# Study Questions on a Minibinder for DNA-Binding Protein HU

The target is DNA-binding protein HU from Bacteroidota; the sequence shown may be one domain of it.

Target sequence: MTKAEIVNEIAKKTGIDKATVLASVEAFMDAIKDSLSKNENVYLRGFGSFVVKTRAQKTARNISKNTTIIIPPHNIPSFKPAKKFMSVVK

Starting design, a 65-residue minibinder: DEEDIEDIEETLRQLRQLKEKLKNRIRRVEKEGGEDSDGEIKLLRILIIMLTMAEEIFRDMMEEA

Modelled complex:
């Protein structure tokens, strides 16, 4: 299922025009991306959570340049399905 | 970073697996039928839509990394 198919299905079910649905879908996704970029989780009751995981500092070796690279602590986005959602999937 | 990409790809794989399980459940509900089947299918389709949006979010973040 693609973004275009999502927009079509939502427009069909709601009667809202496709352009407005597309803008709303894009704004929803952008809001989640922005929150995760600020290290803030997003909780959607009944669906799941977009969460930030912390990675520890690590050292990497650049064999081509024969140098050592230090990768600082940083955050990675992840997803946790809700318990209510998982009961539906079973 | 390659480990970050692999972690996001694992999340995408988990999202796709959840979508397949929901599609399988829709097929079972359609086959069995029942008074509540239309409501359950509607809920399952909403969850598939939300999982598809989640996939796009993680795909975009992987490309921007």
């Amino acid at each position: 299922m693609t973004k275009a198919e999502i927009v079509n299905e939502i427009a069909k079910k709601t009667g809202i025009d496709k352009a407005t649905v597309l803008a709303s879908v894009e704004a929803f996704m952008d809001a989640i991306k922005d929150s995760l970029s600020k290290n803030e989780n997003v909780y959607l009751r009944g669906f799941g959570s977009f969460v930030v995981k912390t990675r520890a500092q690590k050292t990497a070796r650049n064999i081509s340049k024969n140098t050592t690279i230090i990768i600082p602590p940083h955050n990675i986005p992840s997803f946790k399905p809700a318990k209510k959602f998982m009961s539906v999937v079973k | 970073d390659e480990e970050d990409i692999e972690d996001i790809e694992e999340t995408l794989r988990q999202l796709r697996q959840l979508k397949e399980k929901l599609k399988n459940r829709i097929r079972r509900v359609e086959k069995e039928g029942g008074e509540d089947s239309d409501g359950e299918i509607k809920l399952l389709r909403i969850l598939i839509i939300m999982l598809t949006m989640a996939e796009e979010i993680f795909r975009d973040m992987m490309e921007e990394a």

Every structure and every effect described here comes from a structure prediction model, not from an experiment, and real binding may turn out differently.

## Helix 1 beside Val89

Mutant 1. In the starting design, which is the first current lead, the binder's Lys21 lies on helix 1 and rests against the target's Val89. The substitution is Lys21Met, which removes a charge but keeps a long side chain. How does predicted affinity respond?

Result: It stays about level, and the current lead is kept. Met21 rests against Val89 just as Lys21 did. A likely reason is that either side chain can lay a flexible carbon chain on the valine, so the charge matters little here.

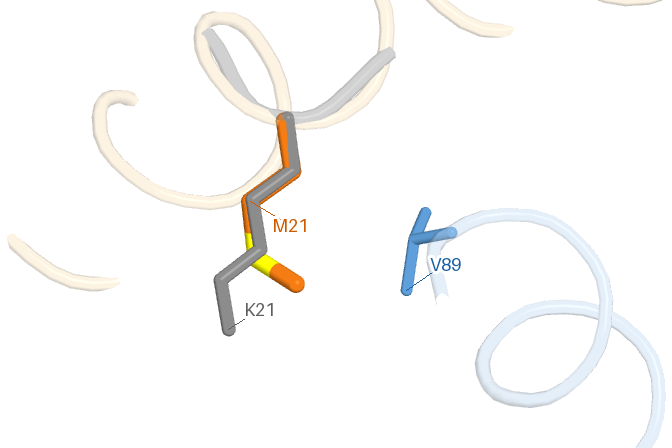
Close-up of Lys21Met, with the old side chain in gray, the new one in orange and the target's Val89 in blue. These views use one predicted model apiece and draw its polar contacts as dashes; only those that persist from model to model count as bonds in the text.

## The middle of helix 2

Mutant 2. Two substitutions come together: Leu51Ala and Met53Leu. Leu51 sits against the target's Phe47 and Phe85, while Met53 reaches Val25, Phe28 and Met29. Does the pair score above or below the current lead?

Result: It scores plainly above, and becomes the current lead. Ala51 keeps Phe47 but gives up Phe85. Leu53 now meets Ile6, Val25 and Phe28, and the binder's Arg45 gains a salt bridge with the target's Glu9. The better fit of leucine among greasy residues may contribute, but the two changes cannot be separated.

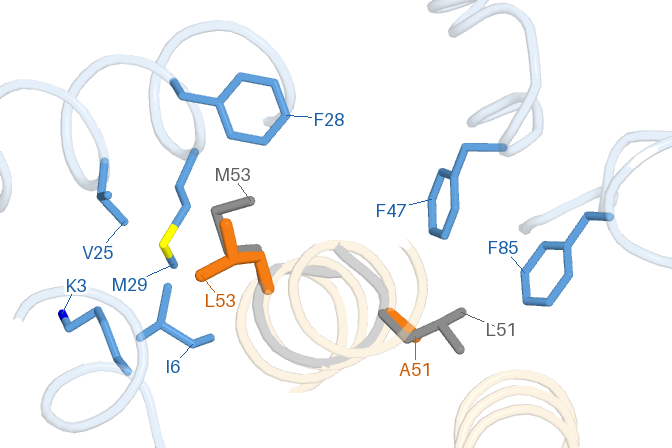
Close-up of Met53Leu and Leu51Ala, with the target's Lys3, Ile6, Val25, Phe28, Met29, Phe47 and Phe85.

Mutant 3. Ala54, also on helix 2, is a small residue lying against the target's Phe50. The substitution is Ala54Lys. What happens when a long, charged side chain starts from this spot?

Result: Predicted affinity falls sharply, so the current lead stays. The model finds no reliable placement for the new side chain, and its contacts cannot be read. The probable problem is bulk and charge where a small, uncharged residue had faced an aromatic ring.

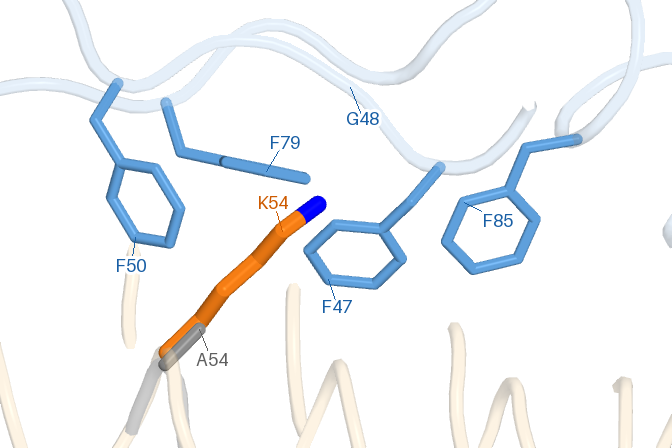
Close-up of Ala54Lys, laid onto the earlier design's pose, with the target's Phe47, Gly48, Phe50, Phe79 and Phe85.

## Helix 1 near the target's C-terminal end

Mutant 4. Leu22 on helix 1 touches the target's Phe85 and Val89. The substitution is Leu22Ala, which trims most of the side chain. Is it predicted to boost or diminish binding?

Result: It is predicted to boost binding, by a plain margin, and Ala22 enters the current lead. Yet the alanine only grazes Val89. Elsewhere, the binder's Glu3 comes to rest against the target's Arg55. The contacts listed do not explain the gain.

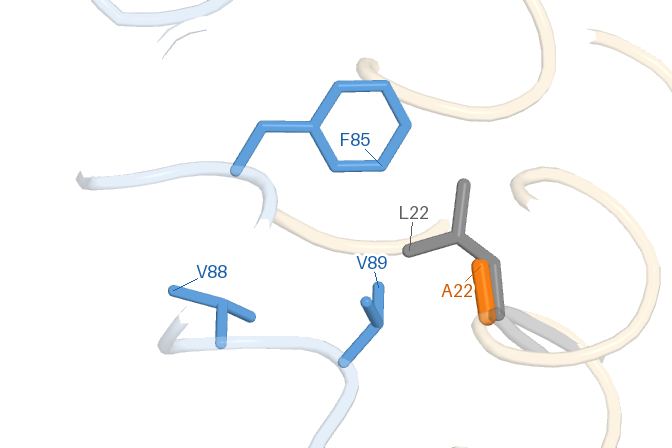
Close-up of Leu22Ala, with the target's Phe85, Val88 and Val89.

Mutant 5. Arg25, one turn further along helix 1, makes only slight contact with the target's Val88. The substitution is Arg25Lys, one positive side chain for another. Does so mild a change register?

Result: Yes, predicted affinity plainly rises, and Lys25 is carried forward. Its side chain now forms a hydrogen bond to the backbone of the target's Lys90. That new polar contact, made without losing the positive charge, is a reasonable explanation.

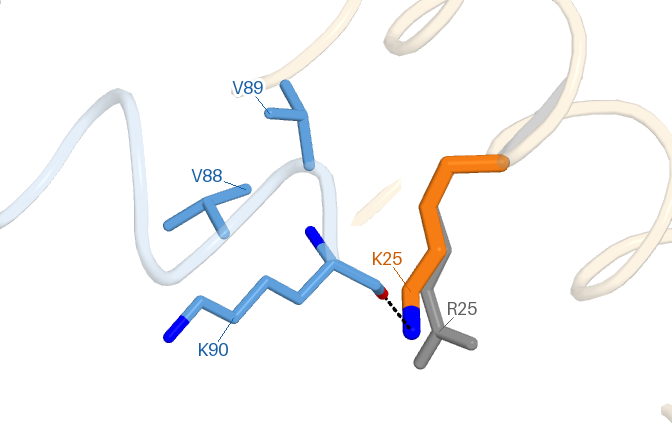
Close-up of Arg25Lys, with the target's Val88, Val89 and Lys90.

## Helix 2, from its middle back to its first turn

Mutant 6. Leu53, present since mutant 2, sits against the target's Ile6, Val25 and Phe28. The substitution is Leu53Lys. How does the design fare with a positive charge in this place?

Result: It scores far below the current lead, which is unchanged. No trustworthy position emerges for Lys53. The likely cause is that a charged group is poorly suited to a greasy patch that offers it no partner.

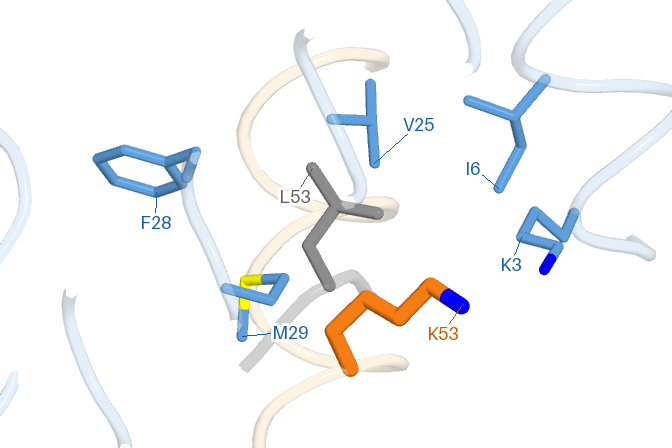
Close-up of Leu53Lys, with the target's Lys3, Ile6, Val25, Phe28 and Met29.

Mutant 7. Two substitutions fall near the start of helix 2: Glu40Arg and Leu43Lys. Glu40 just brushes the target's Val88, and Leu43 rests on that same valine. What is the effect of adding positive charge at both positions?

Result: There is no clear change, and the current lead stays. Neither Arg40 nor Lys43 keeps a lasting contact with the target. The binder's Gln14 picks up Pro81, while its Arg45 comes near the target's Lys13, a pairing of like charges. Contact with Val88 from this turn seems to add little.

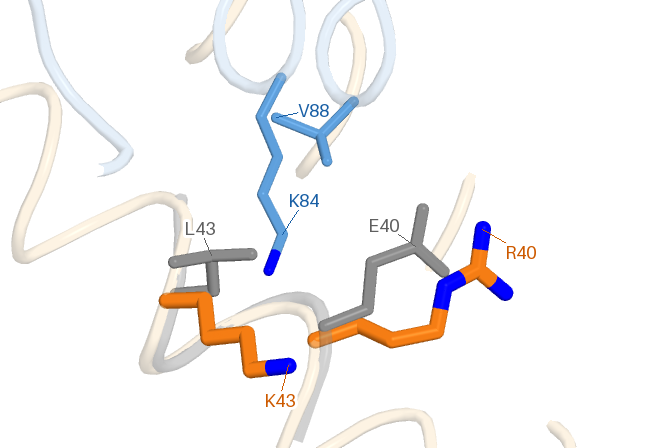
Close-up of Leu43Lys and Glu40Arg, with the target's Lys84 and Val88.

## Both helices along Phe50 and Pro77 to Phe85

Mutant 8. One substitution falls on each helix: Leu18Val and Ala54Ser. Leu18 touches the target's Pro81 and Phe85; Ala54 touches Phe47 and Phe50. Both changes are modest in size. Is their combined effect modest too?

Result: No, the pair scores far below the current lead, which remains in place. Val18 loses Pro81, though it meets Phe85 and Met86. Ser54 keeps Phe50 but not Phe47, and the binder's Ile57 also loses Phe50. Reduced greasy contact may be to blame, but the pair does not show which change costs more.

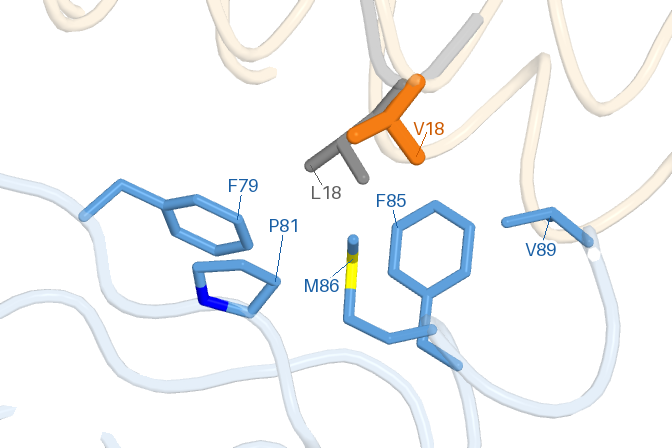
Close-up of Leu18Val, with the target's Phe79, Pro81, Phe85, Met86 and Val89.

Mutant 9. Again two substitutions come together: Glu3Asn and Phe58Val. Glu3 forms salt bridges with the target's Arg55 and Lys58. Phe58 lies across Phe50, Pro77, Ser78 and Phe79. What does the model make of losing both the charge and the ring?

Result: Predicted affinity drops by a large amount, and the current lead stands. Asn3 scarcely meets Lys58, and Val58 scarcely meets Pro77. The small valine probably cannot cover the surface the aromatic ring did, though the lost salt bridges may share the blame.

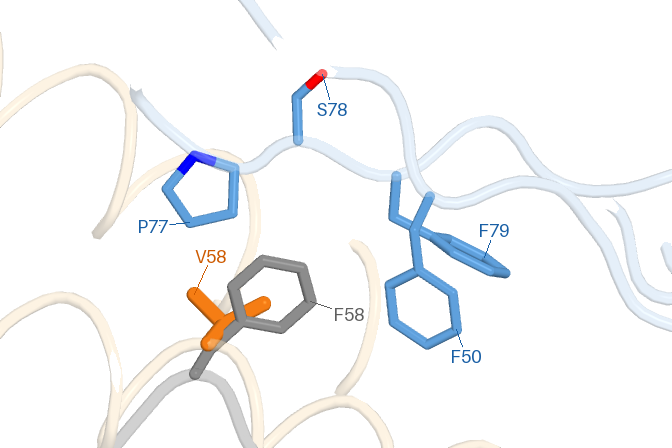
Close-up of Phe58Val, with the target's Phe50, Pro77, Ser78 and Phe79.

## The binder's N-terminus and the Phe47 face

Mutant 10. Asp4, in the first turn of helix 1, forms a salt bridge with the target's Arg55 and a hydrogen bond to His74, and it also touches His74 and Ile76. The substitution is Asp4Trp. Can a large aromatic side chain stand in for the acid?

Result: Not according to the model: the mutant scores plainly below the current lead, which is kept. Trp4 lies against Ile76 and Pro77 and makes a hydrogen bond to the backbone of Asn75. Still, a neutral ring cannot replace the charge pairing with Arg55, which may be why the trade is unfavorable.

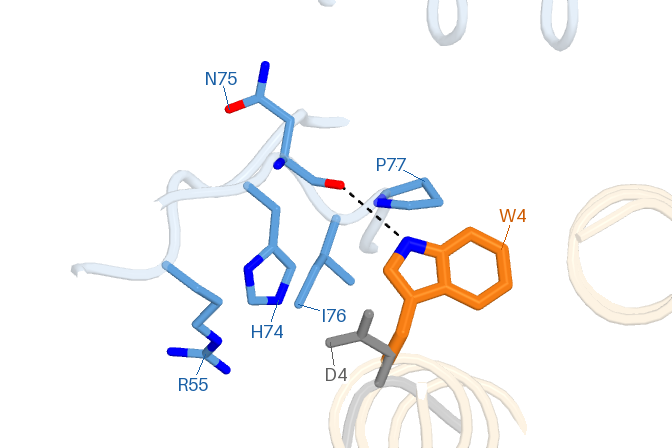
Close-up of Asp4Trp, with the target's Arg55, His74, Asn75, Ile76 and Pro77.

Mutant 11. The substitutions are Asp1Ser, in the loop before helix 1, and Met50Leu, on helix 2. Asp1 touches the target's Ile71, while Met50 touches the target's Leu44 and Phe47. Does this pair raise or lower predicted affinity?

Result: Predicted affinity rises plainly, and both changes join the current lead. Ser1 has no lasting contact. Leu50 keeps Phe47 and exchanges Leu44 for Phe28, while the binder's Leu53 adds Lys3 and its Ala54 loses Phe47. Leucine's contact with two aromatic rings may help, but the share due to Asp1Ser is unknown.

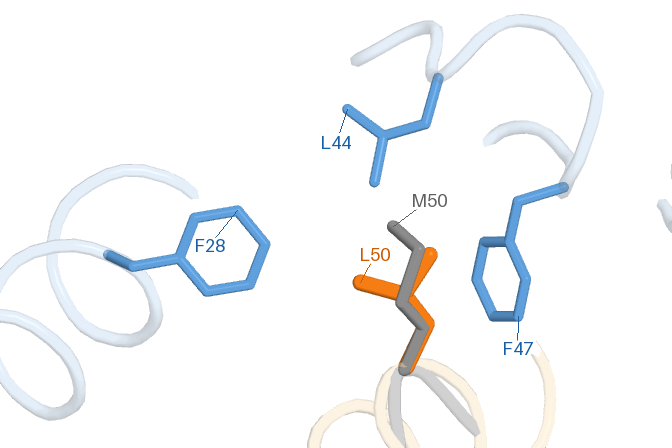
Close-up of Met50Leu, with the target's Phe28, Leu44 and Phe47.

## Helix 2 beside Met29, and helix 1 beside Val89

Mutant 12. Lys19Glu on helix 1 is joined by Glu56Met on helix 2. Lys19 makes slight contact with the target's Met1, and Glu56 sits against Met29. Where does the mutant land relative to the current lead?

Result: About level with it, so nothing is carried forward. Glu19 has no stable contact. Met56 reaches Thr2, Lys3 and Met29, but the binder's Thr52 exchanges Thr2 for Met1, and its Leu53 loses Lys3. The gains and losses may roughly cancel.

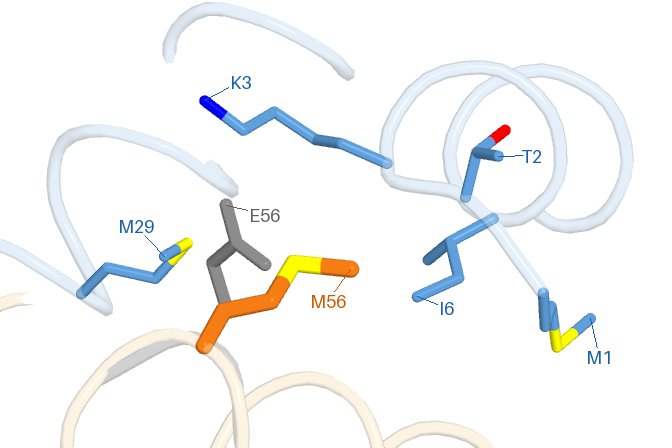
Close-up of Glu56Met, with the target's Met1, Thr2, Lys3, Ile6 and Met29.

Mutant 13. The substitutions are Ala22Thr on helix 1 and Glu64Ala near the end of helix 2. Ala22 only skims the target's Val89, and Glu64 has no steady contact. Does refilling position 22 with a slightly larger residue matter?

Result: Hardly: the score is about the same, and the current lead remains. Thr22 does rest on Val89, and the side chain of the binder's Arg28 forms a hydrogen bond to that residue's backbone. Against this, the binder's Leu44 loses Val88, which may offset the gain.

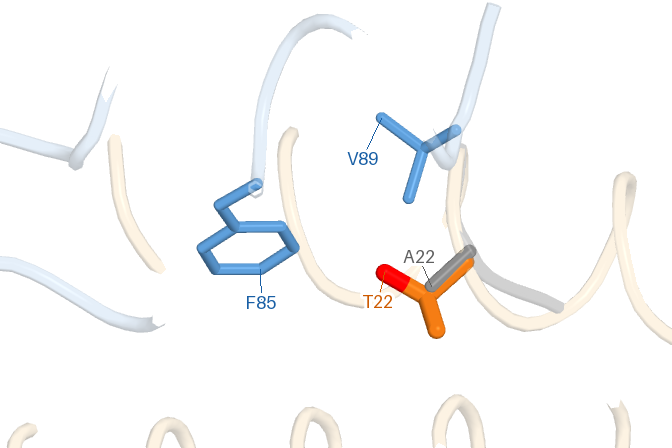
Close-up of Ala22Thr, with the target's Phe85 and Val89.

Mutant 14. Here Glu56Met is made alone, with Lys19 left as it is. Glu56 again starts against the target's Met29. What does the single substitution do?

Result: Predicted affinity is essentially unchanged, and the current lead stays. Met56 makes the same contacts with Thr2, Lys3 and Met29, with the same shifts at the binder's Thr52 and Leu53. On its own, then, the greasy side chain brings wider contact but no clear predicted benefit.

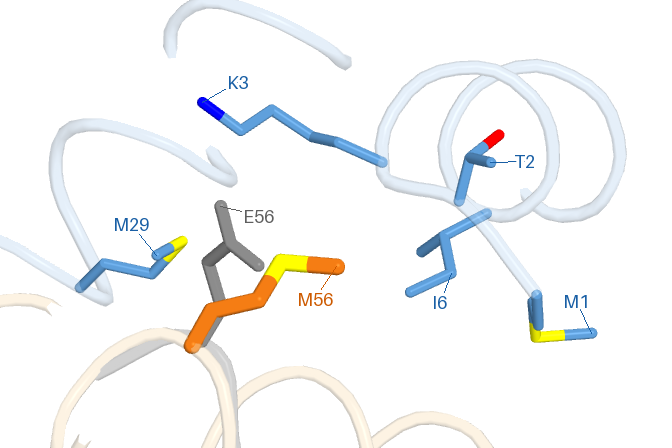
Close-up of Glu56Met made alone, with the target's Met1, Thr2, Lys3, Ile6 and Met29.

## Around Arg55 and Phe50

Mutant 15. Asp7, one turn after Asp4 on helix 1, forms a salt bridge with the target's Arg55. The substitution is Asp7Ala. How much does the model charge for losing this acid?

Result: Next to nothing; the mutant ranks level with the current lead, which is retained. Ala7 just grazes Arg55 and Ile76, while the binder's Thr11 touches Ser78 and its Ile49 touches Met1. Asp4 also pairs with Arg55 in the current lead, which may make Asp7 partly redundant.

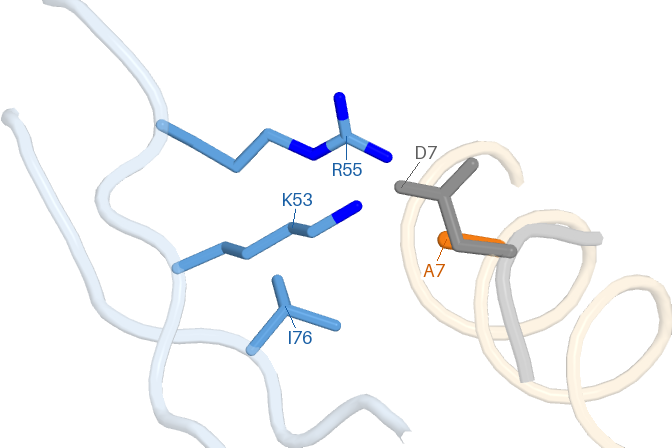
Close-up of Asp7Ala, with the target's Lys53, Arg55 and Ile76.

Mutant 16. Ala22Thr returns, this time with Ala54Ser. Ala22 barely reaches the target's Val89, and Ala54 lies against Phe50. Is the small hydroxyl of serine accepted at position 54 in this setting?

Result: It appears to be, since the score is about even and the current lead holds. Ser54 still touches Phe50, and Thr22 rests on Val89. The binder's Arg28 again bonds to the backbone of Val89, and its Leu44 again loses Val88. Serine's small size probably helps it fit.

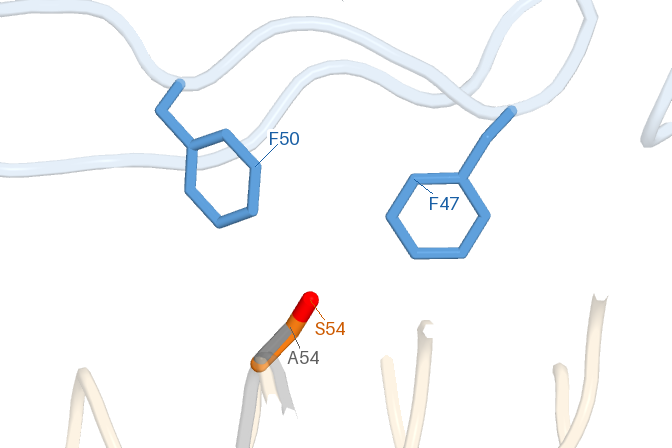
Close-up of Ala54Ser, with the target's Phe47 and Phe50.

## The best design and what this target wants

The best design is mutant 11, which is predicted to bind far better than the start. It carries Asp1Ser, Leu22Ala, Arg25Lys, Met50Leu, Leu51Ala and Met53Leu.

Final design: SEEDIEDIEETLRQLRQLKEKAKNKIRRVEKEGGEDSDGEIKLLRILIILATLAEEIFRDMMEEA

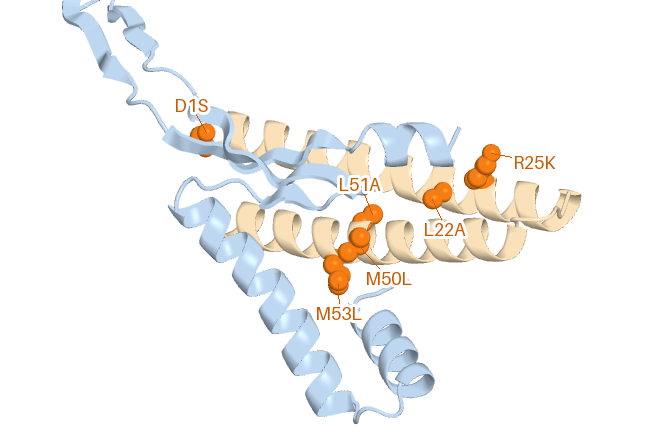
The whole final complex, with the target in pale blue, the binder in pale orange and the side chains that differ from the start as orange spheres.

The predictions favor a greasy helix 2 at the center of the interface. Position 53 wants an uncharged, greasy side chain such as leucine, facing Ile6, Val25 and Phe28; lysine there is heavily penalized. Leucine at 50 and alanine at 51 belong to favorable pairs, so their separate worth is unproven. Position 54 wants something small: lysine fares very badly, while serine is tolerated in one pair and part of a much weaker one in another. That contrast casts suspicion on Leu18Val, without proving it, so keeping Leu18 is the safer choice. Phe58 also looks worth keeping, although its only test included the loss of Glu3.

On helix 1, the predictions favor an acid at position 4, facing Arg55 and His74, and lysine at 25, near Lys90. Alanine serves well at 22, and threonine appears to do no harm. Positions 7, 21 and 56 tolerate the single changes tried, and 43 tolerates lysine when paired with Glu40Arg, so these places offer some freedom.

What to avoid, on these predictions, is charge in the greasy center, bulk at 54, and giving up the acid at 4 for an aromatic ring. More contact does not always mean a better score: Leu22Ala improves the design while touching less, and Glu56Met touches more for no clear gain.